The target was a eukaryotic cyclin-dependent kinases regulatory subunit. Its site combined a largely hydrophobic patch of strands with neighbouring loops, one rich in glutamate and proline.

Target sequence: MAHKQIYYSDKYTDDHYEYRHVMLPKELAKQVPKTHLMSEDEWRRLGVQQSLGWVHYMIHEPEPHILLFRRPLQKE

Starting antibody Fv: VH: EVQLVQSGAEVKKPGSSVKVSCKASGGSFSLSRISWVRQAPGQGLEWMGAIIIVFDYINYAQKFQGRVTITADESTSTAYMELSSLRSEDTAVYYCARGDFFRTYFEYWGQGTLVTVSS VL: NFMLTQPHSVSESPGKTVTISCTRSSGKFSRKYVQWYQQRPGSAPTTVIYEGNKRPSGVPDRFSGSIDSSSNSASLTISGLKTEDEADYYCQSYDSEIFQAVFGGGTKLTVL

Co-folded model of the target and the binder:
């Protein structure tokens, strides 16, 4: 099947959070809201598939098809 | 403190390639946007492309698409720009520049690398 | 795709004020994507204004930036001109539709 796919990065961390970025193909990127951070329902509706707890925490304006996610680090 | 140190001047023949390195120190290399800008003698600044290291995301200026390749090596904190099929009009000083991944301005600049293309 | 147009040269006397313009050919400036660079002969450029009107640490407050939406132009204003301000000045913006940086042609400032 020759079509563009959603790219999911490896995770990276700081002291409080783990982070990931997700890159949308152009056709899906057009549906990303420009004025608010997406809820879980909103980004799942775009086709982003990831475990619970991820929060769309920042709009990356220069390349808006790059979605920025974080969630609290688990203890241990 | 952030520093960008580029490789030394090069003299090349038409039709060959050049690869300029840009070694970064200070700050977070992975959270950087590294851009390449050139300046022909007596001319203005010309943007060639950029890489956002943490995203492994690369954009090229339309003029250079197909001739320029931008890469990075996180283990050495070094970015590279390779320009192929060199012509005499590619004679220029080539700069790397660095900023935060979420911004488009060039906060820090390398010292420049003179590439001379002559037969 | 847009172009940025600057005057080729400007000159003014020490102690006076000069304004260098940067006109965008189509679409409107976003303040966050308006930068000004100074380049002295033989040196790499350095940032004097970023995000429309902000100064990096170490840049004197006599350097200021503004955007005039009615003329679709950005301006770099240098007051209290000093001979050390003699340099080339470039405006830079960003085309967010094609993800590309755009430079103006540069302005040579002579301080007489």
């Amino acid at each position: 099947m020759a079509h563009k796919q959603i790219y999911y990065s490896d995770k990276y961390t700081d002291d409080h959070y783990e982070y990931r970025h997700v890159m949308l193909p152009k056709e899906l990127a057009k549906q990303v809201p420009k004025t608010h951070l997406m809820s879980e329902d909103e980004w799942r509706r775009l086709g982003v598939q990831q475990s619970l707890g991820w929060v769309h925490y920042m709009i990356h304006e220069p390349e808006p098809h790059i979605l920025l996610f974080r969630r609290p680090l688990q203890k241990e | 403190e952030v520093q960008l140190v580029q490789s030394g001047a090069e003299v090349k023949k038409p039709g060959s390639s050049v690869k300029v390195s840009c070694k970064a120190s200070g700050g977070s290399f992975s959270l950087s946007r590294i851009s390449w800008v050139r300046q022909a003698p007596g001319q203005g600044l010309e943007w060639m492309g950029a890489i956002i290291i943490v995203f492994d995301y690369i954009n090229y200026a339309q003029k250079f698409q197909g001739r320029v390749t931008i890469t990075a090596d996180e283990s050495t904190s070094t970015a590279y720009m390779e320009l192929s099929s060199l012509r005499s009009e590619d004679t220029a000083v080539y700069y790397c520049a660095r900023g935060d991944f979420f911004r488009t301005y060039f906060e820090y600049w390398g010292q420049g690398t003179l590439v001379t293309v002559s037969s | 795709n847009f172009m940025l147009t600057q005057p080729h040269s400007v000159s003014e006397s020490p102690g006076k004020t000069v304004t260098i313009s940067c006109t965008r050919s189509s679409g409107k400036f976003s303040r966050k994507y308006v930068q000004w660079y100074q380049q002295r002969p033989g040196s790499a450029p350095t940032t004097v204004i970023y995000e429309g009107n902000k100064r990096p640490s170490g840049v004197p407050d006599r350097f200021s930036g503004s955007i005039d939406s009615s003329s679709n132009s950005a301006s770099l204003t240098i007051s209290g001109l000093k001979t050390e301000d003699e340099a080339d000045y470039y405006c830079q913006s960003y085309d967010s539709e094609i993800f590309q940086a755009v430079f103006g042609g540069g302005t040579k400032l002579t301080v007489l």

Numbering ran sequentially along each chain, without an antibody numbering scheme. All structures and binding outcomes here came from computation, not experiment.

Initially, heavy-chain F55 covered target strand residues H21, M23, I66 and L68 and loop residue H60, while heavy-chain F101 lay against target M58, H60 and L68. Heavy-chain R33 and light-chain K32 formed salt bridges with target E63 and E61, respectively. Each mutant was made from the best design so far, termed the template.

Carrying heavy-chain S to R at position 30 and Y to F at position 57, the binder was predicted to attach more firmly. The arginine brushed target Y12, which serine had not steadily reached. The phenylalanine kept target E63 and H65 but gave up M23 and I66. These contacts did not clearly explain the gain. Both substitutions entered the template.

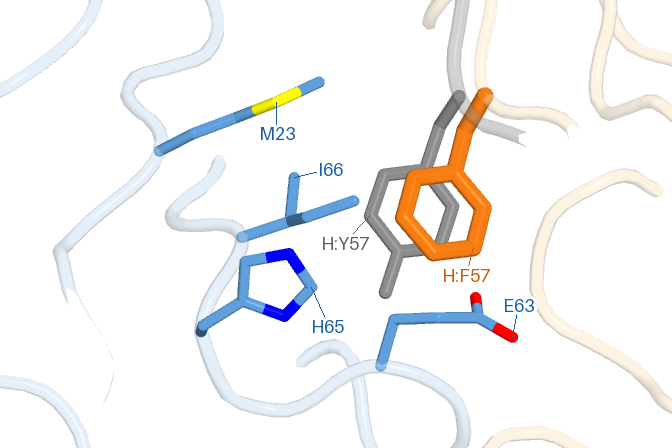
Heavy-chain Y to F at position 57 (old side chain gray, new orange), with target M23, E63, H65 and I66 (blue). Throughout, dashed lines are the polar contacts of just the one model drawn; only those that persist from model to model count as bonds in the text.

For heavy-chain R to K at position 33, F to T at position 55 and F to Y at position 102, the prediction was, in short, far worse. No reliable pose emerged. Small, polar threonine was plausibly a poor cover for the target's strand patch, although its effect was not isolated.

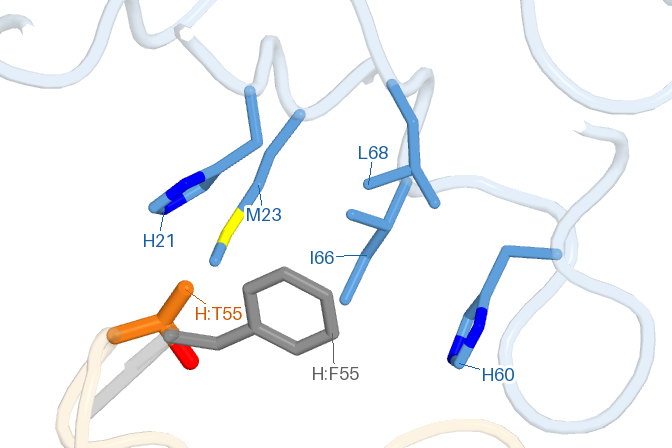
Heavy-chain F to T at position 55, overlaid on the template's pose, with target H21, M23, I66 and L68.

The mutant with heavy-chain F to L at position 55, heavy-chain F to W at position 101 and light-chain F to Y at position 99 was a weaker predicted binder than the template. Leucine gained a backbone hydrogen bond to target H21 but lost M23, H60 and L68. Tryptophan and tyrosine preserved the earlier packing, and the latter added a hydrogen bond to target H65. The new bonds apparently did not repay the lost coverage.

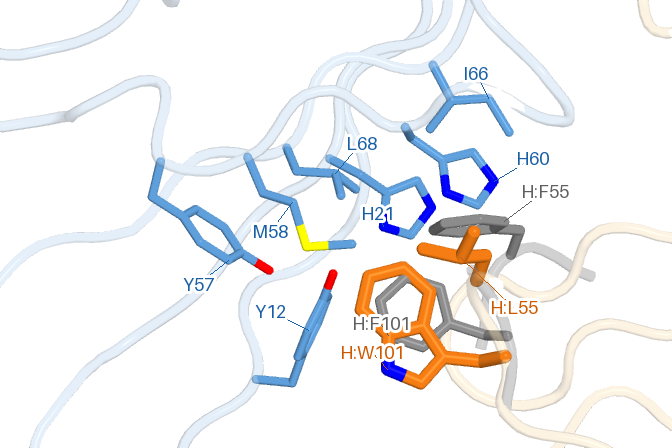
Heavy-chain F to L at position 55 and F to W at position 101, with target H21, M58, H60 and L68.

Heavy-chain V to I at position 54, with light-chain S to N at position 30 and I to V at position 98, was expected to strengthen binding. The new isoleucine still rested on target Y12, perhaps fitting its ring more fully. Asparagine came just within reach of target E61, while light-chain position 98 stayed out of steady contact. All three were carried forward.

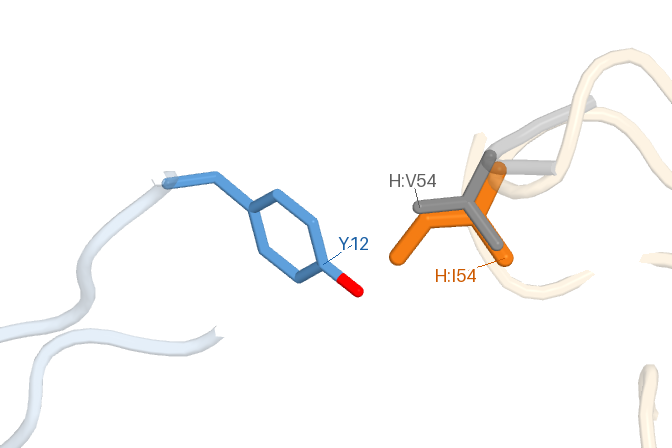
Heavy-chain V to I at position 54, with target Y12.

With heavy-chain I to T at position 54, F to M at position 55 and F to Y at position 102, modelled association deteriorated sharply. Threonine only grazed target Y12, and methionine lost target H60 and L68, whereas tyrosine maintained the contact with target M58. Thinner hydrophobic packing was a likely cause.

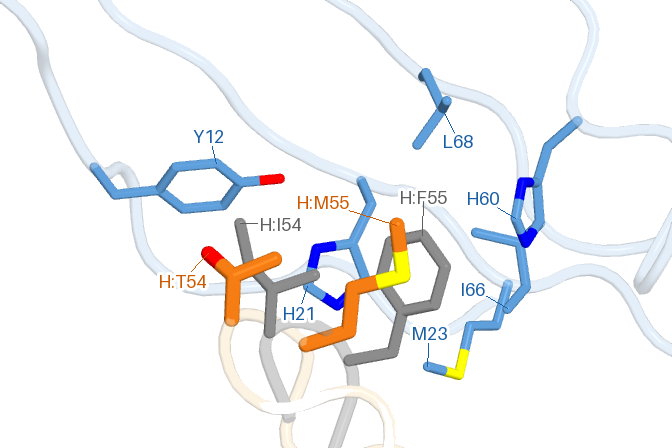
Heavy-chain I to T at position 54 and F to M at position 55, with target Y12, H21, H60 and L68.

Carrying heavy-chain R to M at position 33 and light-chain Y to V at position 94, the binder was predicted to attach far less firmly. It could not be placed with confidence. The original residues had held target E63 through a salt bridge and a hydrogen bond, which the nonpolar replacements could not supply.

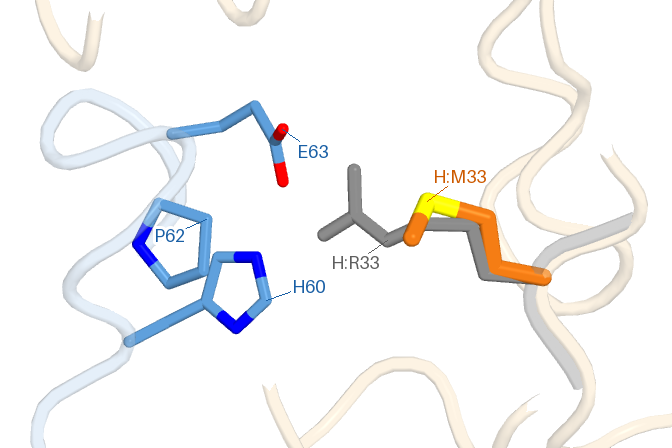
Heavy-chain R to M at position 33, overlaid on the template's pose, with target H60, P62 and E63.

For heavy-chain I to L at position 54 and F to L at position 101, the prediction was, in a word, neutral. Packing on target Y12 persisted, but heavy-chain L101 lost target M58 and L68 and scarcely reached H60. Light-chain Y94 gained a hydrogen bond to the target P62 backbone, possibly compensating. The template was unchanged.

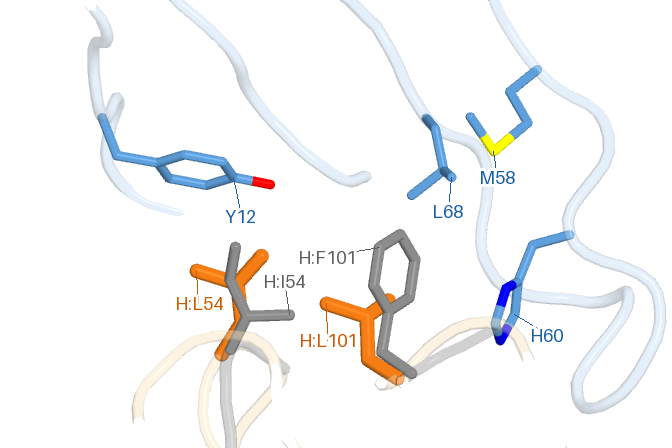
Heavy-chain I to L at position 54 and F to L at position 101, with target Y12, M58, H60 and L68.

The mutant with heavy-chain F to H at position 55 and T to I at position 104 was a far weaker predicted binder than the template. Its pose was uncertain. Polar histidine may have suited target I66 and L68 poorly, though the replacement of threonine beside target P62 could also have contributed.

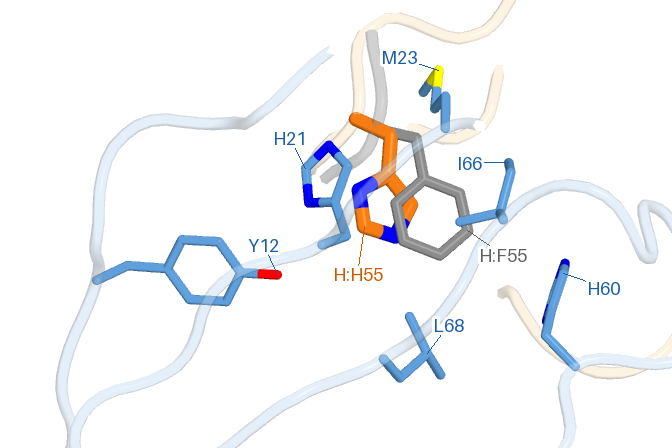
Heavy-chain F to H at position 55, overlaid on the template's pose, with target H21, H60, I66 and L68.

Heavy-chain R to H at position 30 and F to L at position 55 were expected to weaken binding greatly. Histidine gave up the glancing contact with target Y12, and leucine lost target L68 despite a backbone hydrogen bond to H21. Light-chain S96 also left target P62. These modest changes only partly explained so large a decline.

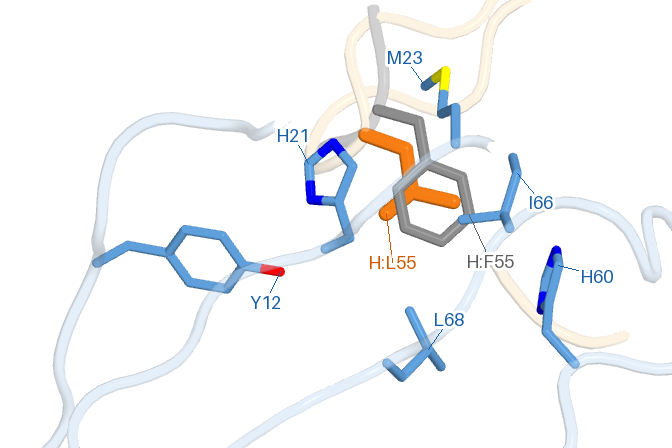
Heavy-chain F to L at position 55, with target H21, H60, I66 and L68.

With heavy-chain F to I at position 101, heavy-chain T to M at position 104 and light-chain Y to H at position 33, computed association deteriorated markedly. Isoleucine lost the packing on target M58, H60 and L68, and methionine left target P62. Light-chain H33 and N30 hydrogen-bonded to target E61, but the light-chain K32 salt bridge disappeared, probably an unfavourable exchange.

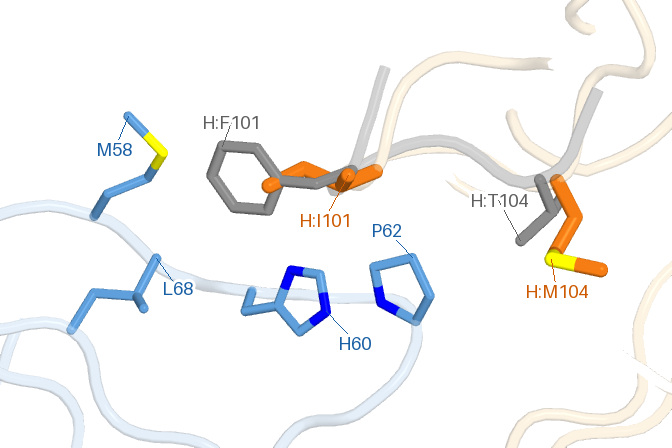
Heavy-chain F to I at position 101 and T to M at position 104, with target M58, H60, P62 and L68.

Carrying heavy-chain I to V at position 52, heavy-chain D to P at position 100 and light-chain Y to F at position 33, the binder was predicted to attach more firmly. Phenylalanine traded a hydrogen bond to the target E61 backbone for packing on that residue, while keeping P62. Light-chain N30 and Y94 gained hydrogen bonds to target E61 and the P62 backbone, respectively. Valine, like isoleucine, only skimmed target E63. Proline made no steady contact, but may have helped by stiffening its loop or removing a negative charge from a binder facing an acidic site. This mutant became the template.

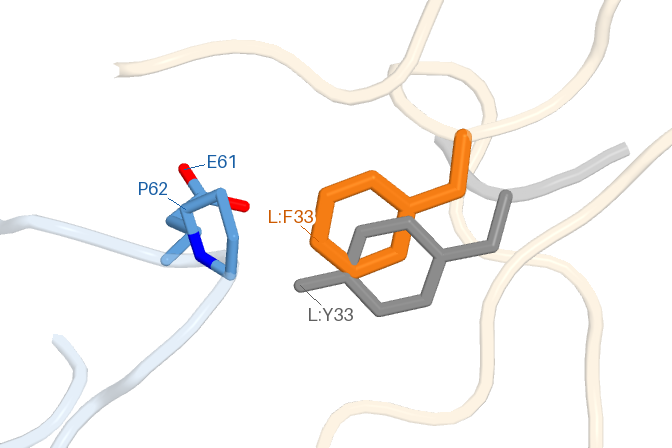
Light-chain Y to F at position 33, with target E61 and P62.

For heavy-chain R to Y at position 33, with light-chain Y to T at position 94 and S to R at position 96, the computed verdict was far worse. No dependable pose was found. The original residues had gripped target P62, E63 and P64, and removing the partners of E63 was again a plausible cause.

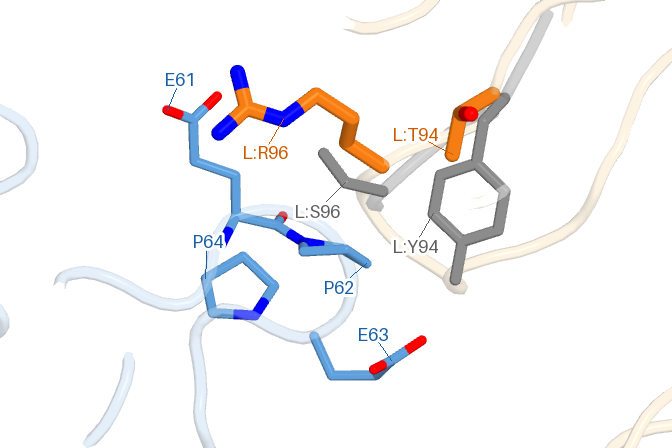
Light-chain Y to T at position 94 and S to R at position 96, overlaid on the template's pose, with target E61 to P64.

The mutant with heavy-chain F to Y at position 57, F to W at position 101 and E to Q at position 107 was predicted to bind about as well as the template. Tyrosine added target M23, I66 and a hydrogen bond to H65, and tryptophan added target L68. Glutamine made no steady contact, and heavy-chain F102 lost target M58. The added contacts brought no clear benefit, and the template was retained.

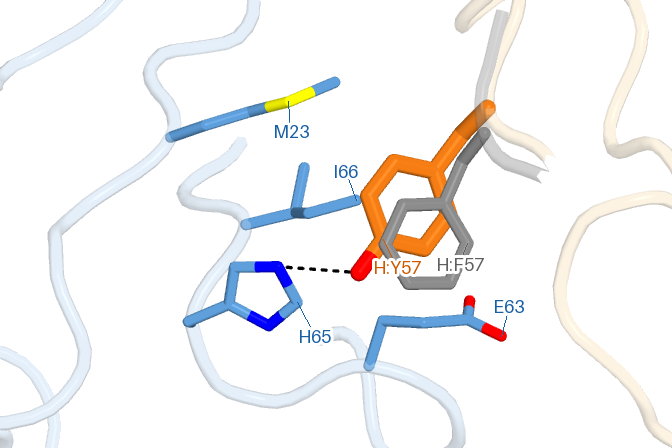
Heavy-chain F to Y at position 57, with target M23, E63, H65 and I66.

Heavy-chain F to H at position 55 and T to I at position 104, with light-chain S to G at position 96, were expected to weaken binding severely. Histidine lost target M23 and L68, while glycine lost target P64 and hardly met P62. Isoleucine kept target P62. Reduced packing on both strands and loop probably mattered.

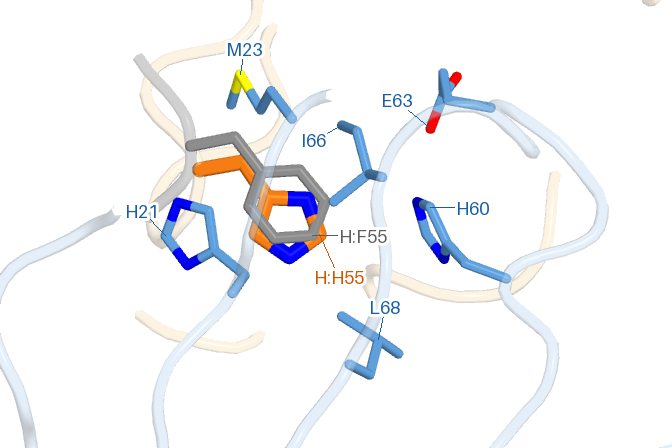
Heavy-chain F to H at position 55, with target H21, M23, I66 and L68.

With heavy-chain F to T at position 55, heavy-chain F to N at position 101 and light-chain K to Y at position 32, modelled association deteriorated greatly. No credible pose remained, perhaps because the rings covering the hydrophobic patch and the charge paired with target E61 were removed together.

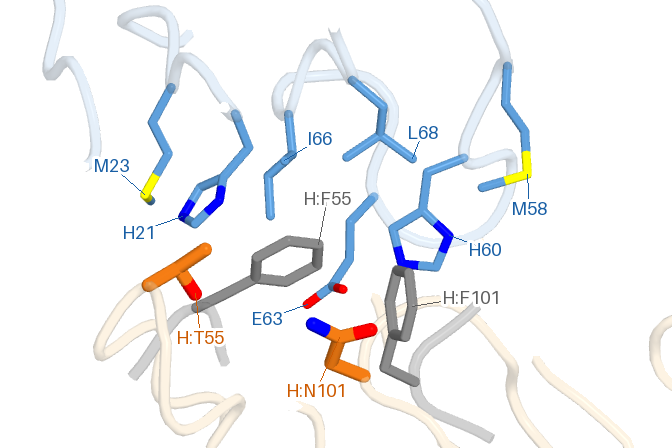
Heavy-chain F to T at position 55 and F to N at position 101, with target M23, M58, I66 and L68.

Carrying heavy-chain F to L at position 55 and F to W at position 101, the binder was predicted to attach about as firmly as before. Leucine lost target M23 and L68 but made its backbone hydrogen bond to H21. Tryptophan reached target L68 and heavy-chain F57 reached target I66, possibly compensating. Unlike in the earlier mutant containing this pair, leucine kept target H60. The pair was not adopted.

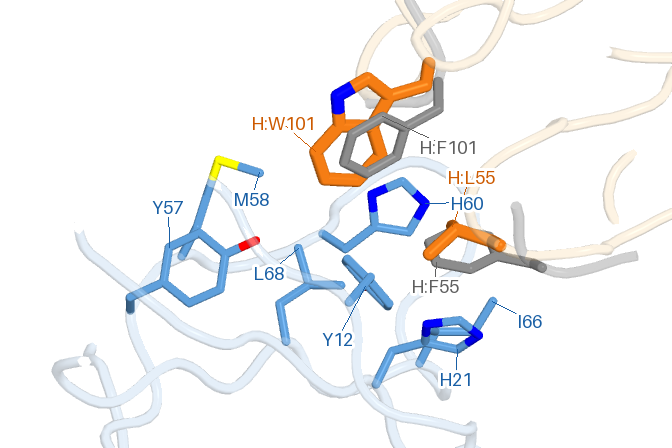
Heavy-chain F to L at position 55 and F to W at position 101, with target H21, H60, I66 and L68.

For heavy-chain F to N at position 57 and light-chain Y to S at position 94, the prediction was far worse. Asparagine met target I66 instead of E63 and H65, and serine lost the hydrogen bonds to target P62 and E63. The pose shifted, suggesting that one or both rings had braced the binder against this loop.

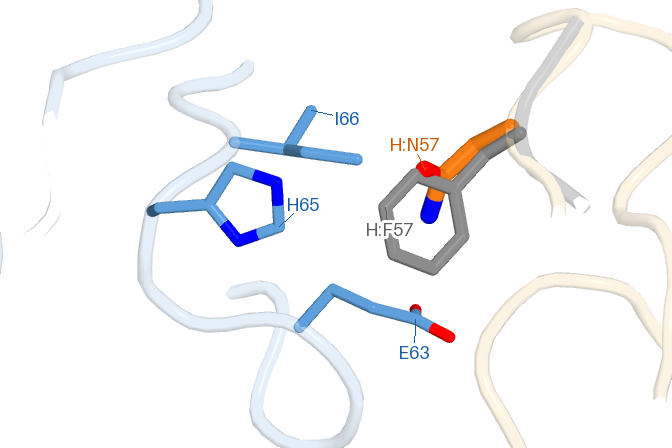
Heavy-chain F to N at position 57, with target E63, H65 and I66.

The best design carried heavy-chain R30, V52, I54, F57 and P100 with light-chain N30, F33 and V98. Its interface was confidently modelled, and it was predicted to bind far better than the starting antibody.

Final sequence: VH: EVQLVQSGAEVKKPGSSVKVSCKASGGSFRLSRISWVRQAPGQGLEWMGAIVIIFDFINYAQKFQGRVTITADESTSTAYMELSSLRSEDTAVYYCARGPFFRTYFEYWGQGTLVTVSS VL: NFMLTQPHSVSESPGKTVTISCTRSSGKFNRKFVQWYQQRPGSAPTTVIYEGNKRPSGVPDRFSGSIDSSSNSASLTISGLKTEDEADYYCQSYDSEVFQAVFGGGTKLTVL

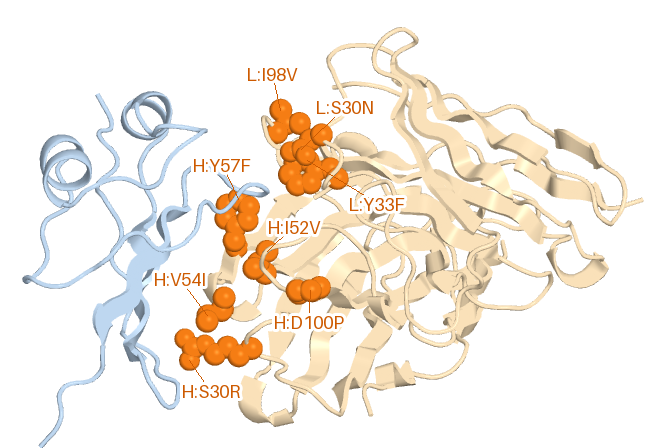
The final complex, with the target pale blue, the binder pale orange and side chains differing from the start as orange spheres.

The predictions favoured hydrophobic cover for the strand patch and its surroundings: phenylalanine at heavy-chain position 55, an aliphatic residue at 54, and aromatic rings at 57 and 101, although leucine was tolerated at 101. On the target's acidic loop, they favoured positive charges at heavy-chain 33 and light-chain 32, a hydrogen-bonding tyrosine at light-chain 94, and packing around target P62 from heavy-chain T104 and light-chain F33 and S96. They disfavoured removing the partners of target E63, or placing polar or smaller residues at heavy-chain 55, where leucine was tolerated only once, alongside heavy-chain W101. Because substitutions were always combined, these preferences for individual positions remained inferences.